# Mutating an antibody Fv against a Methanosarcina zinc-binding protein

The binder covers a surface of a Methanosarcina zinc-binding protein made of helices, an exposed strand and the loops between them. Small and hydrophobic side chains lie there among arginines, lysines and acidic residues. Every structure and binding effect described here is a computational prediction, not a measurement.

Target sequence: MPESKSSSSDGTVLIFPCAGATNLGQLSTRLGIEMENRGLGTFKCTSGIGSQRSDFLIAAARCDKIIAIDGCDFNCSMKMLRRAGFEADRHIILTRELGMKLNRELNVPDTLLSESIEKLADKL

Starting Fv: VH: QVHLVQSGSELKKPGASVKVSCKASGYSFKDLVIKWVRQAPGQGLEWMGWIEVGDGEPAYAQGFTGRFVFSLDTSVDTAFLEISSLKTEDTGIYYCATPNYREDGPIIIPDGALSVWGRGTLVTVSS VL: QSVLTQPPSASGTPGQSVNISCSGSSSIILLGYVYWYQQLPGTAPKLLIYRSKKRASGVPDRFSGSKSDTSASLAISGLRSEDEADYYCATTTGEEYAMLFGGGTKLTVL

Backbone model:
Amino acid sequence: MPESKSSSSDGTVLIFPCAGATNLGQLSTRLGIEMENRGLGTFKCTSGIGSQRSDFLIAAARCDKIIAIDGCDFNCSMKMLRRAGFEADRHIILTRELGMKLNRELNVPDTLLSESIEKLADKL
Amino acid sequence: QVHLVQSGSELKKPGASVKVSCKASGYSFKDLVIKWVRQAPGQGLEWMGWIEVGDGEPAYAQGFTGRFVFSLDTSVDTAFLEISSLKTEDTGIYYCATPNYREDGPIIIPDGALSVWGRGTLVTVSS
Amino acid sequence: QSVLTQPPSASGTPGQSVNISCSGSSSIILLGYVYWYQQLPGTAPKLLIYRSKKRASGVPDRFSGSKSDTSASLAISGLRSEDEADYYCATTTGEEYAMLFGGGTKLTVL
């Protein structure tokens, strides 16, 4: 049975990738963009949280769900959220999800993006 | 499900030290954030700080940056609060708390801030 | 500024509704989450409300949370004798990387 939540200001989903300088850090950004293109949430600049910009803090405080995407176990996106007083509702750690190691291949292959979003999209 | 089991009551004299333990089970310990809360007798809840198990980095609230130390023993999935140079005003109940965590495939799902609490450890400091 | 203010006490009779207020600056209420905890005598706190208005698992729908820019409210409808407890609001603040508790409200059910 379809139900609409368009009458509530709390129906938004925000996506905060770590955007790190590694293969999986860059993949986190690519995933955030692709999730937005598929209507799974709004891609947000995680450094806006880290720099404590009021409009970003208000958006995070009002949204219905926060998705954090980290390239690895250093958890930079989740740590920035926590330091601003927030907790993600979904936390994705790409080294664990993909079984891959970090490297400096910053140009993420389209096939890796496609495989990664396929694994994640139905679970968010 | 995360479960937190705290050590039993402590009776101490001023100037002594105490080490309160908080043993976690039911989820990967390295992925937890353990938060510590104090409650003096007849008083409200007071935030002490937290420790991220994965990197072992503690953060302390204002007023808890001296005699209070958060530590870990990952071999037994246990967080610790140590209080040195005990004073009578340190008397109170000390709680550890954490969000409950679940996984759905690669996705970690916390179910709320501080949804899991230990039962508390009473520390009594008297001469 | 880094203070959450609650009334020290509140009361009601069974079946009534009660609201417990929690006041603070916009930097800690508007810009963050408000949480509510119930503490029955001799027990650890129990999470009731998180993210300002979401009920924790197992919490009856007669408990609800709301907030504005500088205040939050816990509403309890259909008051029952077992609701007699201390209630704490809390926030996490982006300014100090800290959790802040209100002073607590002792709810008496007459």

Binder residues are marked HC (heavy chain) or LC (light chain) and numbered sequentially along each chain; unmarked residues belong to the target. Each mutant is built on, and compared with, the best design so far, called the template.

## HC Pro99 to Asn and LC Tyr33 to Trp

LC Tyr33 hydrogen-bonds to the Ala60 backbone and rests against Ala61 and Phe86, while HC Pro99 has no steady contact. Here the mutations raise predicted binding, and both enter the template.

The tryptophan hydrogen-bonds to the Ala61 backbone and extends the packing to Ile66 and Glu87, whereas the asparagine only grazes Glu87. The larger ring probably covers this patch more fully, though neither mutation is tested alone.

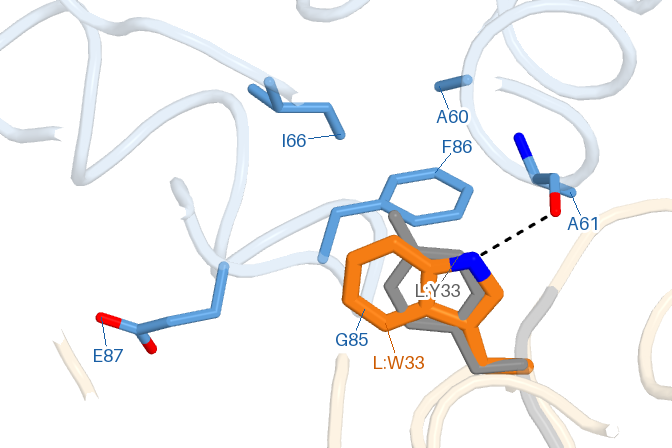
LC Tyr33 to Trp near Ala61, Ile66 and Phe86, with the old side chain gray, the new one orange and target residues blue. Here and below, any dashes link polar atoms that lie close in one sampled model; the text follows the consensus of the predictions, so the two can differ.

## HC Asp104 to Ser and HC Ile107 to Val

HC Ile107 lies against Arg90, Ile92 and Lys123; HC Asp104 has no lasting contact. In this model, the mutations appear to leave the binder no better or worse at binding the target, so the template stands.

Valine gives up Ile92, and serine brushes Lys123. Added packing by HC Pro106 on Leu120 and HC Ile108 on His91 may compensate.

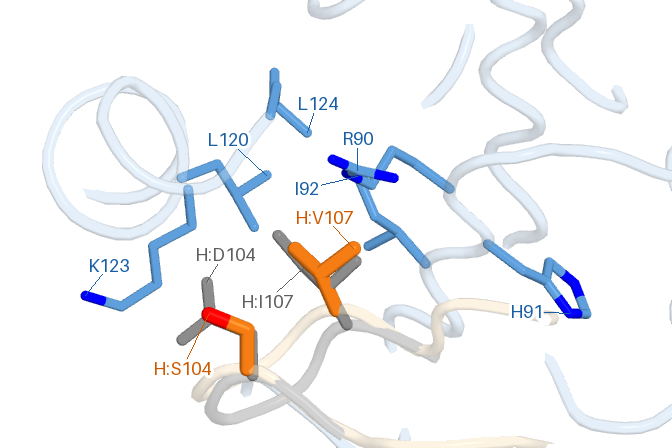
HC Ile107 to Val and HC Asp104 to Ser near Arg90, Ile92 and Lys123.

## LC Trp33 to Ile, LC Arg51 to Asn and LC Tyr97 to Glu

LC Trp33 covers the patch around Phe86, LC Arg51 forms a salt bridge with Asp89, and LC Tyr97 leans on Arg83. Carrying these mutations, the binder forms an interaction predicted to be far weaker than the template's.

No reliable pose emerges, so new contacts cannot be described. Removing aromatic surface and a charge pair together may leave the light chain too little to hold.

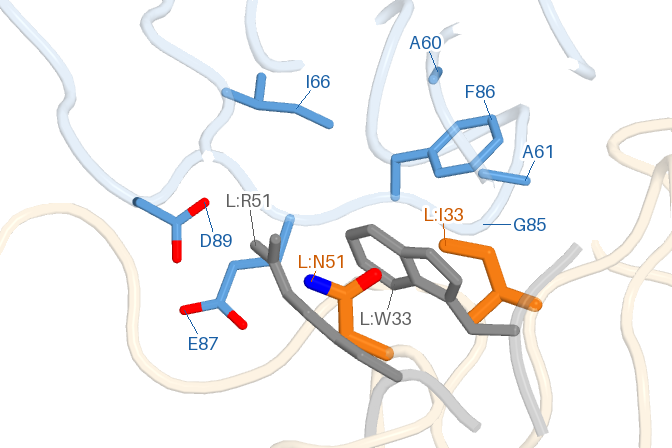
LC Trp33 to Ile and LC Arg51 to Asn near Ala61, Phe86 and Asp89.

## HC Asp31 to Glu and HC Glu52 to Trp

HC Asp31 pairs with Arg96, and HC Glu52 lightly touches Lys79. Here the mutations lower computed binding and are set aside.

The new glutamate keeps the Arg96 salt bridge, and tryptophan packs against Lys79. The contacts show no obvious fault, although losing an acid beside a lysine could be costly.

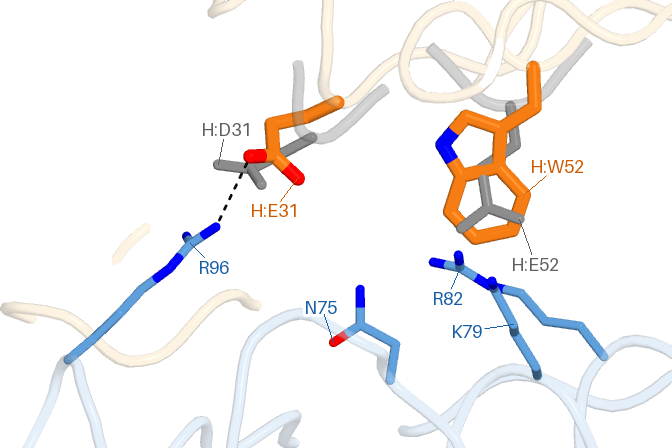
HC Glu52 to Trp and HC Asp31 to Glu near Lys79, Arg82 and Arg96.

## HC Glu52 to Asp and HC Asp104 to Tyr

HC Glu52 skims Lys79, while HC Asp104 has no steady partner. In this model, the mutant appears worse at binding the target, and the template is kept.

The shorter acid still skims Lys79, and tyrosine settles against Lys123. These contacts do not explain the decline.

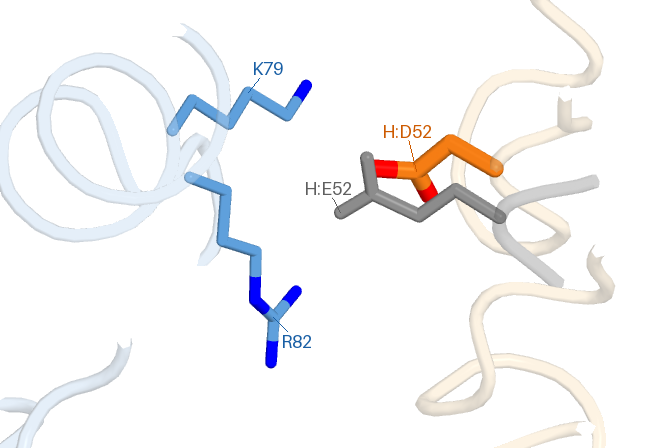
HC Glu52 to Asp near Lys79 and Arg82.

## LC Leu31 to Gly and LC Gly32 to Asn

LC Leu31 packs against helix residues Leu57 and Ile58, and LC Gly32 just reaches Ala61 and Phe86. The mutant's predicted interaction is weaker than that of the template, which remains.

Both new residues make only glancing contacts. Glycine has no side chain to cover the hydrophobic helix face, a likely cost that the asparagine does not offset.

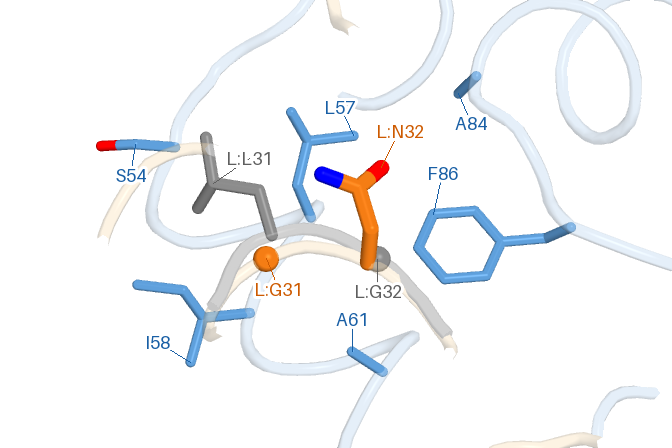
LC Leu31 to Gly and LC Gly32 to Asn near Leu57, Ile58 and Ala61.

## HC Glu52 to Asp, HC Ile107 to Trp and LC Gly32 to Tyr

HC Ile107 sits against Arg90, Ile92 and Lys123. HC Glu52 grazes Lys79, and LC Gly32 grazes Ala61 and Phe86. Here the mutations lower modelled binding and are not retained.

The aspartate still grazes Lys79, tyrosine packs on Leu57 and Phe86, and tryptophan adds His91 and a hydrogen bond to the Lys123 backbone. Despite other gains, HC Ile108 loses its backbone hydrogen bond with His91, and HC Asp31 its bridge to Arg96. The bulky rings may push the binder out of register.

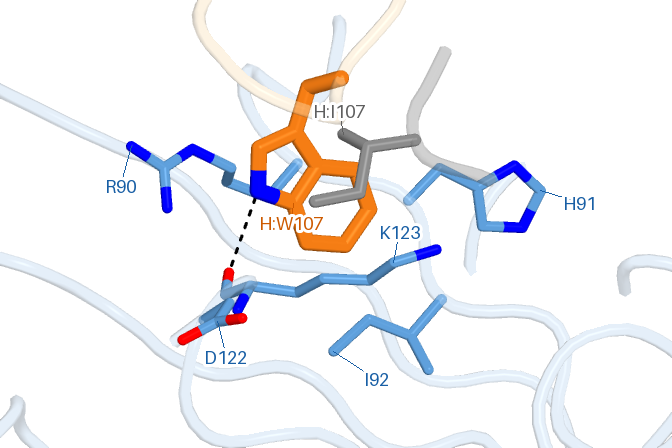
HC Ile107 to Trp near Arg90, His91 and Lys123, with the old binder laid onto the new pose.

## HC Pro106 to Gly and LC Glu96 to Asn

HC Pro106 rests on Glu97 and Lys123; LC Glu96 has no steady contact. In this model, the mutations appear to leave the binder far better at binding the target, and both join the template.

The glycine backbone hydrogen-bonds to the Ile93 backbone and to Glu97. Nearby, HC Glu103 gains a salt bridge with Arg96, and HC Asp104 with Lys123. Unlike proline, glycine offers a backbone NH and bends freely, plausibly letting CDR-H3 settle along the strand. LC Asn96 makes no steady contact, but an indirect contribution remains possible.

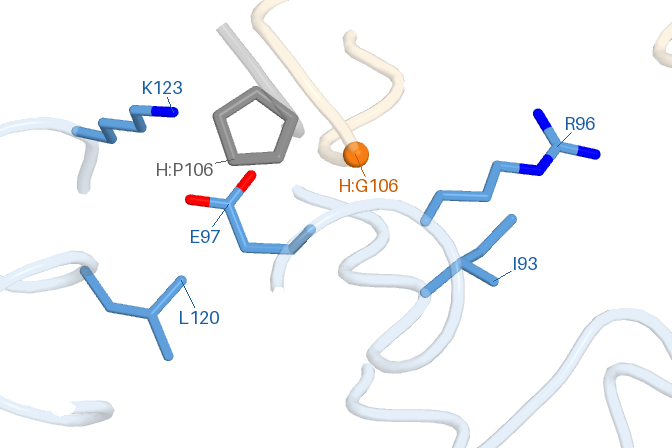
HC Pro106 to Gly near Ile93, Glu97 and Lys123.

## HC Asn99 to Arg, HC Gly106 to Asn and LC Thr93 to Asp

HC Gly106 bonds to Ile93 and Glu97, HC Asn99 brushes Glu87, and LC Thr93 skims Arg83, Ala84 and Gly85. Carrying these mutations, the binder is expected to interact far more weakly than the template, which stays.

Arginine forms a salt bridge with Glu87, but HC Tyr101 loses its hydrogen bond there, and LC Asp93 finds no partner. HC Asn106 merely packs on Glu97, and HC Glu103 releases Arg96. The loop's close fit may depend on glycine.

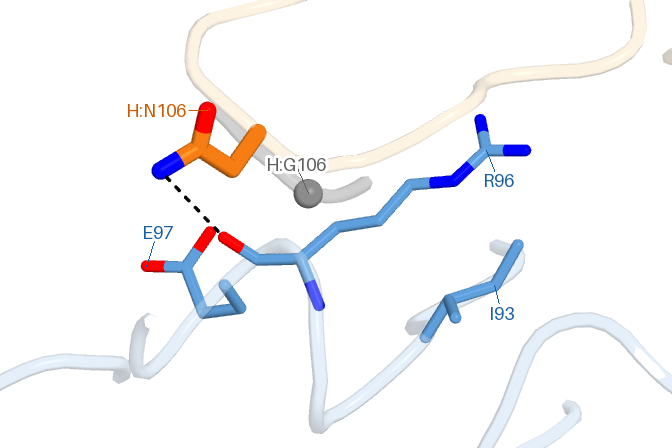
HC Gly106 to Asn near Ile93, Arg96 and Glu97.

## HC Gly105 to Ser, HC Ile109 to Leu and LC Leu31 to Phe

HC Gly105 lightly touches Glu97 and Lys123, HC Ile109 packs on Arg90, and LC Leu31 covers Leu57 and Ile58. Here the mutations sharply lower predicted binding and are dropped.

Phenylalanine adds Ser54, but HC Leu109 only brushes Asp89 and Arg90. Although serine keeps the glycine's light contacts, HC Asp104 loses Lys123 and HC Gly106 loses its bond to Glu97, suggesting a distorted CDR-H3.

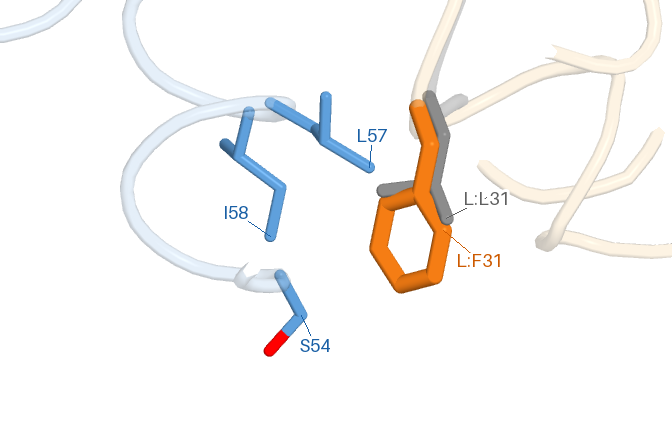
LC Leu31 to Phe near Ser54, Leu57 and Ile58.

## HC Ile109 to Ser and LC Arg51 to Tyr

HC Ile109 lies against Arg90, while LC Arg51 bridges to Asp89 and hydrogen-bonds to the backbone of Cys63 and Asp64. In this model, the mutant appears far worse at binding, leaving the template unchanged.

The complex cannot be placed with confidence. Serine may be too small to cover Arg90, or tyrosine may fit poorly near Asp89; the effects cannot be separated.

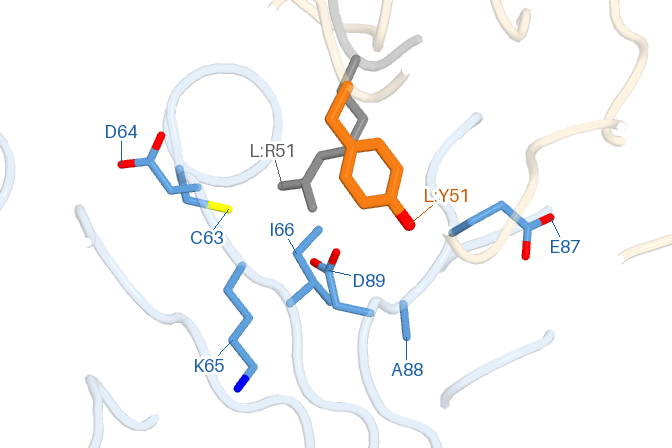
LC Arg51 to Tyr near Cys63, Asp64 and Asp89.

## HC Gly105 to Trp and LC Thr92 to Asn

HC Gly105 grazes Glu97 and Lys123, and LC Thr92 packs on Gly85 and hydrogen-bonds to its backbone. The mutant's computed interaction is far weaker than the template's, and it is discarded.

Asparagine preserves the Gly85 contacts. Tryptophan packs on Lys123 and bonds to it through backbone, but the salt bridges of HC Glu103 and HC Asp104 disappear. As with serine, a side chain at HC position 105 may disturb the turn that presents these acids.

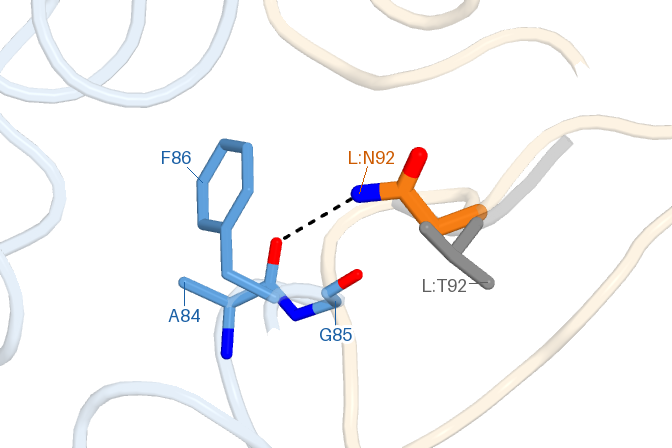
LC Thr92 to Asn near Ala84, Gly85 and Phe86.

## HC Leu114 to Gly, LC Arg51 to Gln and LC Glu95 to Gln

LC Arg51 engages Cys63, Asp64 and Asp89, LC Glu95 brushes Gln52, and HC Leu114 has no steady contact. Here the mutations raise predicted binding, and all enter the template.

LC Gln51 only grazes Asp89, and the other new residues have no steady partners. However, LC Lys54 takes over the Asp89 salt bridge, and HC Ile108 gains packing on Ile93. The arginine is thus dispensable in this setting, so its loss alone may not explain the earlier declines. Which mutation supplies the gain is unresolved.

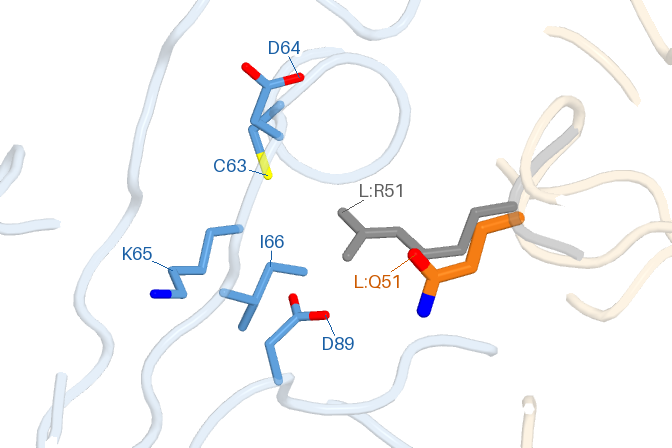
LC Arg51 to Gln near Cys63, Asp64 and Asp89.

## HC Asp31 to Ser, HC Glu103 to Pro and LC Lys54 to Thr

HC Asp31 and HC Glu103 pair with Arg96, while LC Lys54 binds Asp89 and the Asp64 backbone. In this model, the mutations appear to leave the binder far worse at binding, so the template holds.

Serine scarcely reaches Arg96, proline and threonine make no steady contact, and HC Asp104 loses its bridge to Lys123. Stripping complementary charge from both chains is the likely cause.

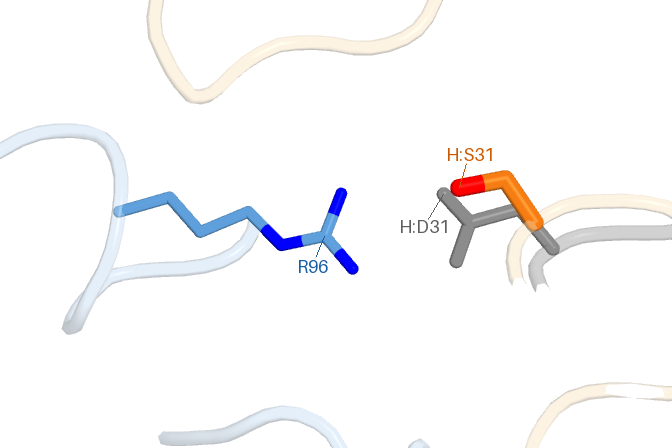
HC Asp31 to Ser beside Arg96.

## HC Glu52 to Asp, HC Tyr101 to Leu and LC Ala98 to Ser

HC Glu52 now bridges to Lys79, HC Tyr101 hydrogen-bonds to Arg82 and Glu87, and LC Ala98 has no steady contact. Carrying these mutations, the binder forms a predicted interaction that roughly matches the template's, and they are not adopted.

Aspartate only brushes Lys79 and Arg82, and neither leucine nor serine engages the target. The lost polar contacts may contribute little, perhaps because water competes for them.

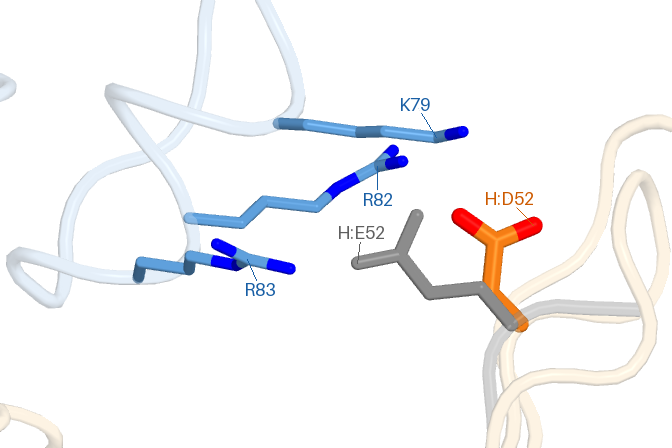
HC Glu52 to Asp near Lys79, Arg82 and Arg83.

## LC Leu30 to Gly and LC Trp33 to Thr

LC Leu30 rests on Ile58, and LC Trp33 spans Ala61, Ile66, Phe86 and Glu87. Here the mutations lower expected binding and go no further.

Glycine skims Ile58 and Ala61, and threonine retains only Phe86. LC Tyr97 gains a backbone bond with Arg83, while heavy-chain bonds to Lys79 and Arg82 lapse. The smaller residues probably leave hydrophobic surface uncovered.

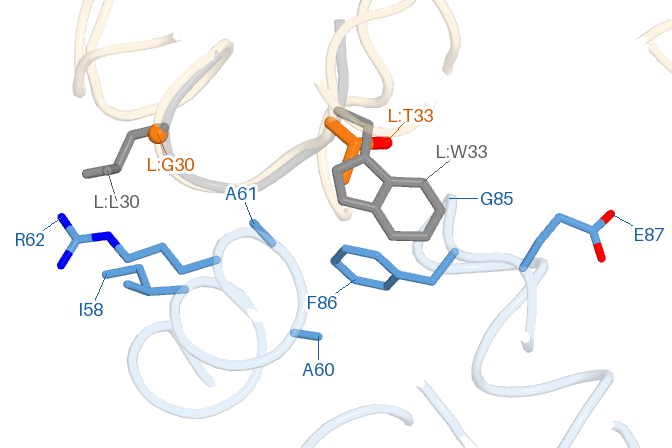
LC Trp33 to Thr and LC Leu30 to Gly near Ile58, Ala61 and Phe86.

## HC Tyr101 to Asn and HC Ile107 to Glu

HC Tyr101 bonds to Arg82 and Glu87, and HC Ile107 nestles among Arg90, Ile92, Leu120 and Lys123. In this model, the mutant appears far worse at binding, and the template is retained.

Asparagine makes no steady contact. Glutamate bridges to Arg90 but abandons Leu120 and Lys123. HC Glu57 gains a bridge to Lys79, while HC Asp104 and HC Ile109 lose their partners. Since an earlier mutant tolerates losing HC Tyr101, a charge in this largely nonpolar niche is the likelier cause.

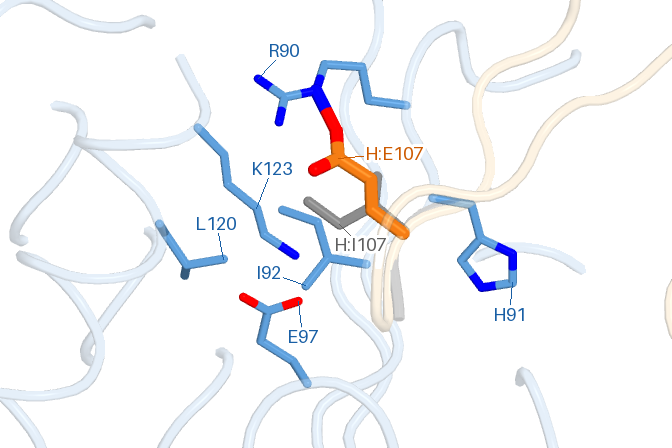
HC Ile107 to Glu near Arg90, Ile92, Leu120 and Lys123.

## The resulting design

The best design carries HC Pro99 to Asn, Pro106 to Gly and Leu114 to Gly, with LC Tyr33 to Trp, Arg51 to Gln, Glu95 to Gln and Glu96 to Asn. It is predicted to bind far better than the starting Fv, with a confidently modelled interface.

Final Fv: VH: QVHLVQSGSELKKPGASVKVSCKASGYSFKDLVIKWVRQAPGQGLEWMGWIEVGDGEPAYAQGFTGRFVFSLDTSVDTAFLEISSLKTEDTGIYYCATNNYREDGGIIIPDGAGSVWGRGTLVTVSS VL: QSVLTQPPSASGTPGQSVNISCSGSSSIILLGWVYWYQQLPGTAPKLLIYQSKKRASGVPDRFSGSKSDTSASLAISGLRSEDEADYYCATTTGQNYAMLFGGGTKLTVL

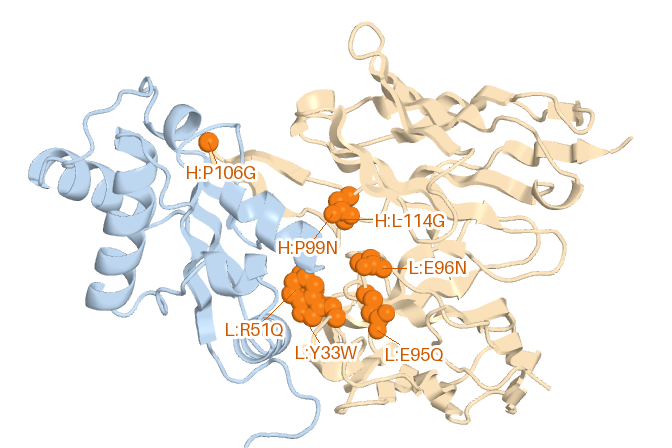
The whole final complex, with the target pale blue, the binder pale orange and side chains that differ from the start as orange spheres.

## What the target wants from a binder

The predictions favor a CDR-H3 that lies along the strand from Arg90 to Ile93, with HC Gly106 and HC Ile108 pairing backbone to backbone. They favor glycine at HC positions 105 and 106, a branched nonpolar residue at HC 107, and isoleucine at HC 109. Acids at HC 31, 103 and 104 complement Arg96 and Lys123.

On the light chain, they favor leucines at LC 30 and 31 against the helix, tryptophan at LC 33 over Ala61, Ile66 and Phe86, and a positive partner for Asp89, supplied by LC Lys54.

Because every mutant combines mutations, these preferences are inferences. The modelled results argue against shrinking the light chain's hydrophobic residues, adding side chains to the CDR-H3 glycines, or placing bulk or charge at HC 107. A new salt bridge or larger ring is not favored when it comes at the expense of that loop's fit to the strand.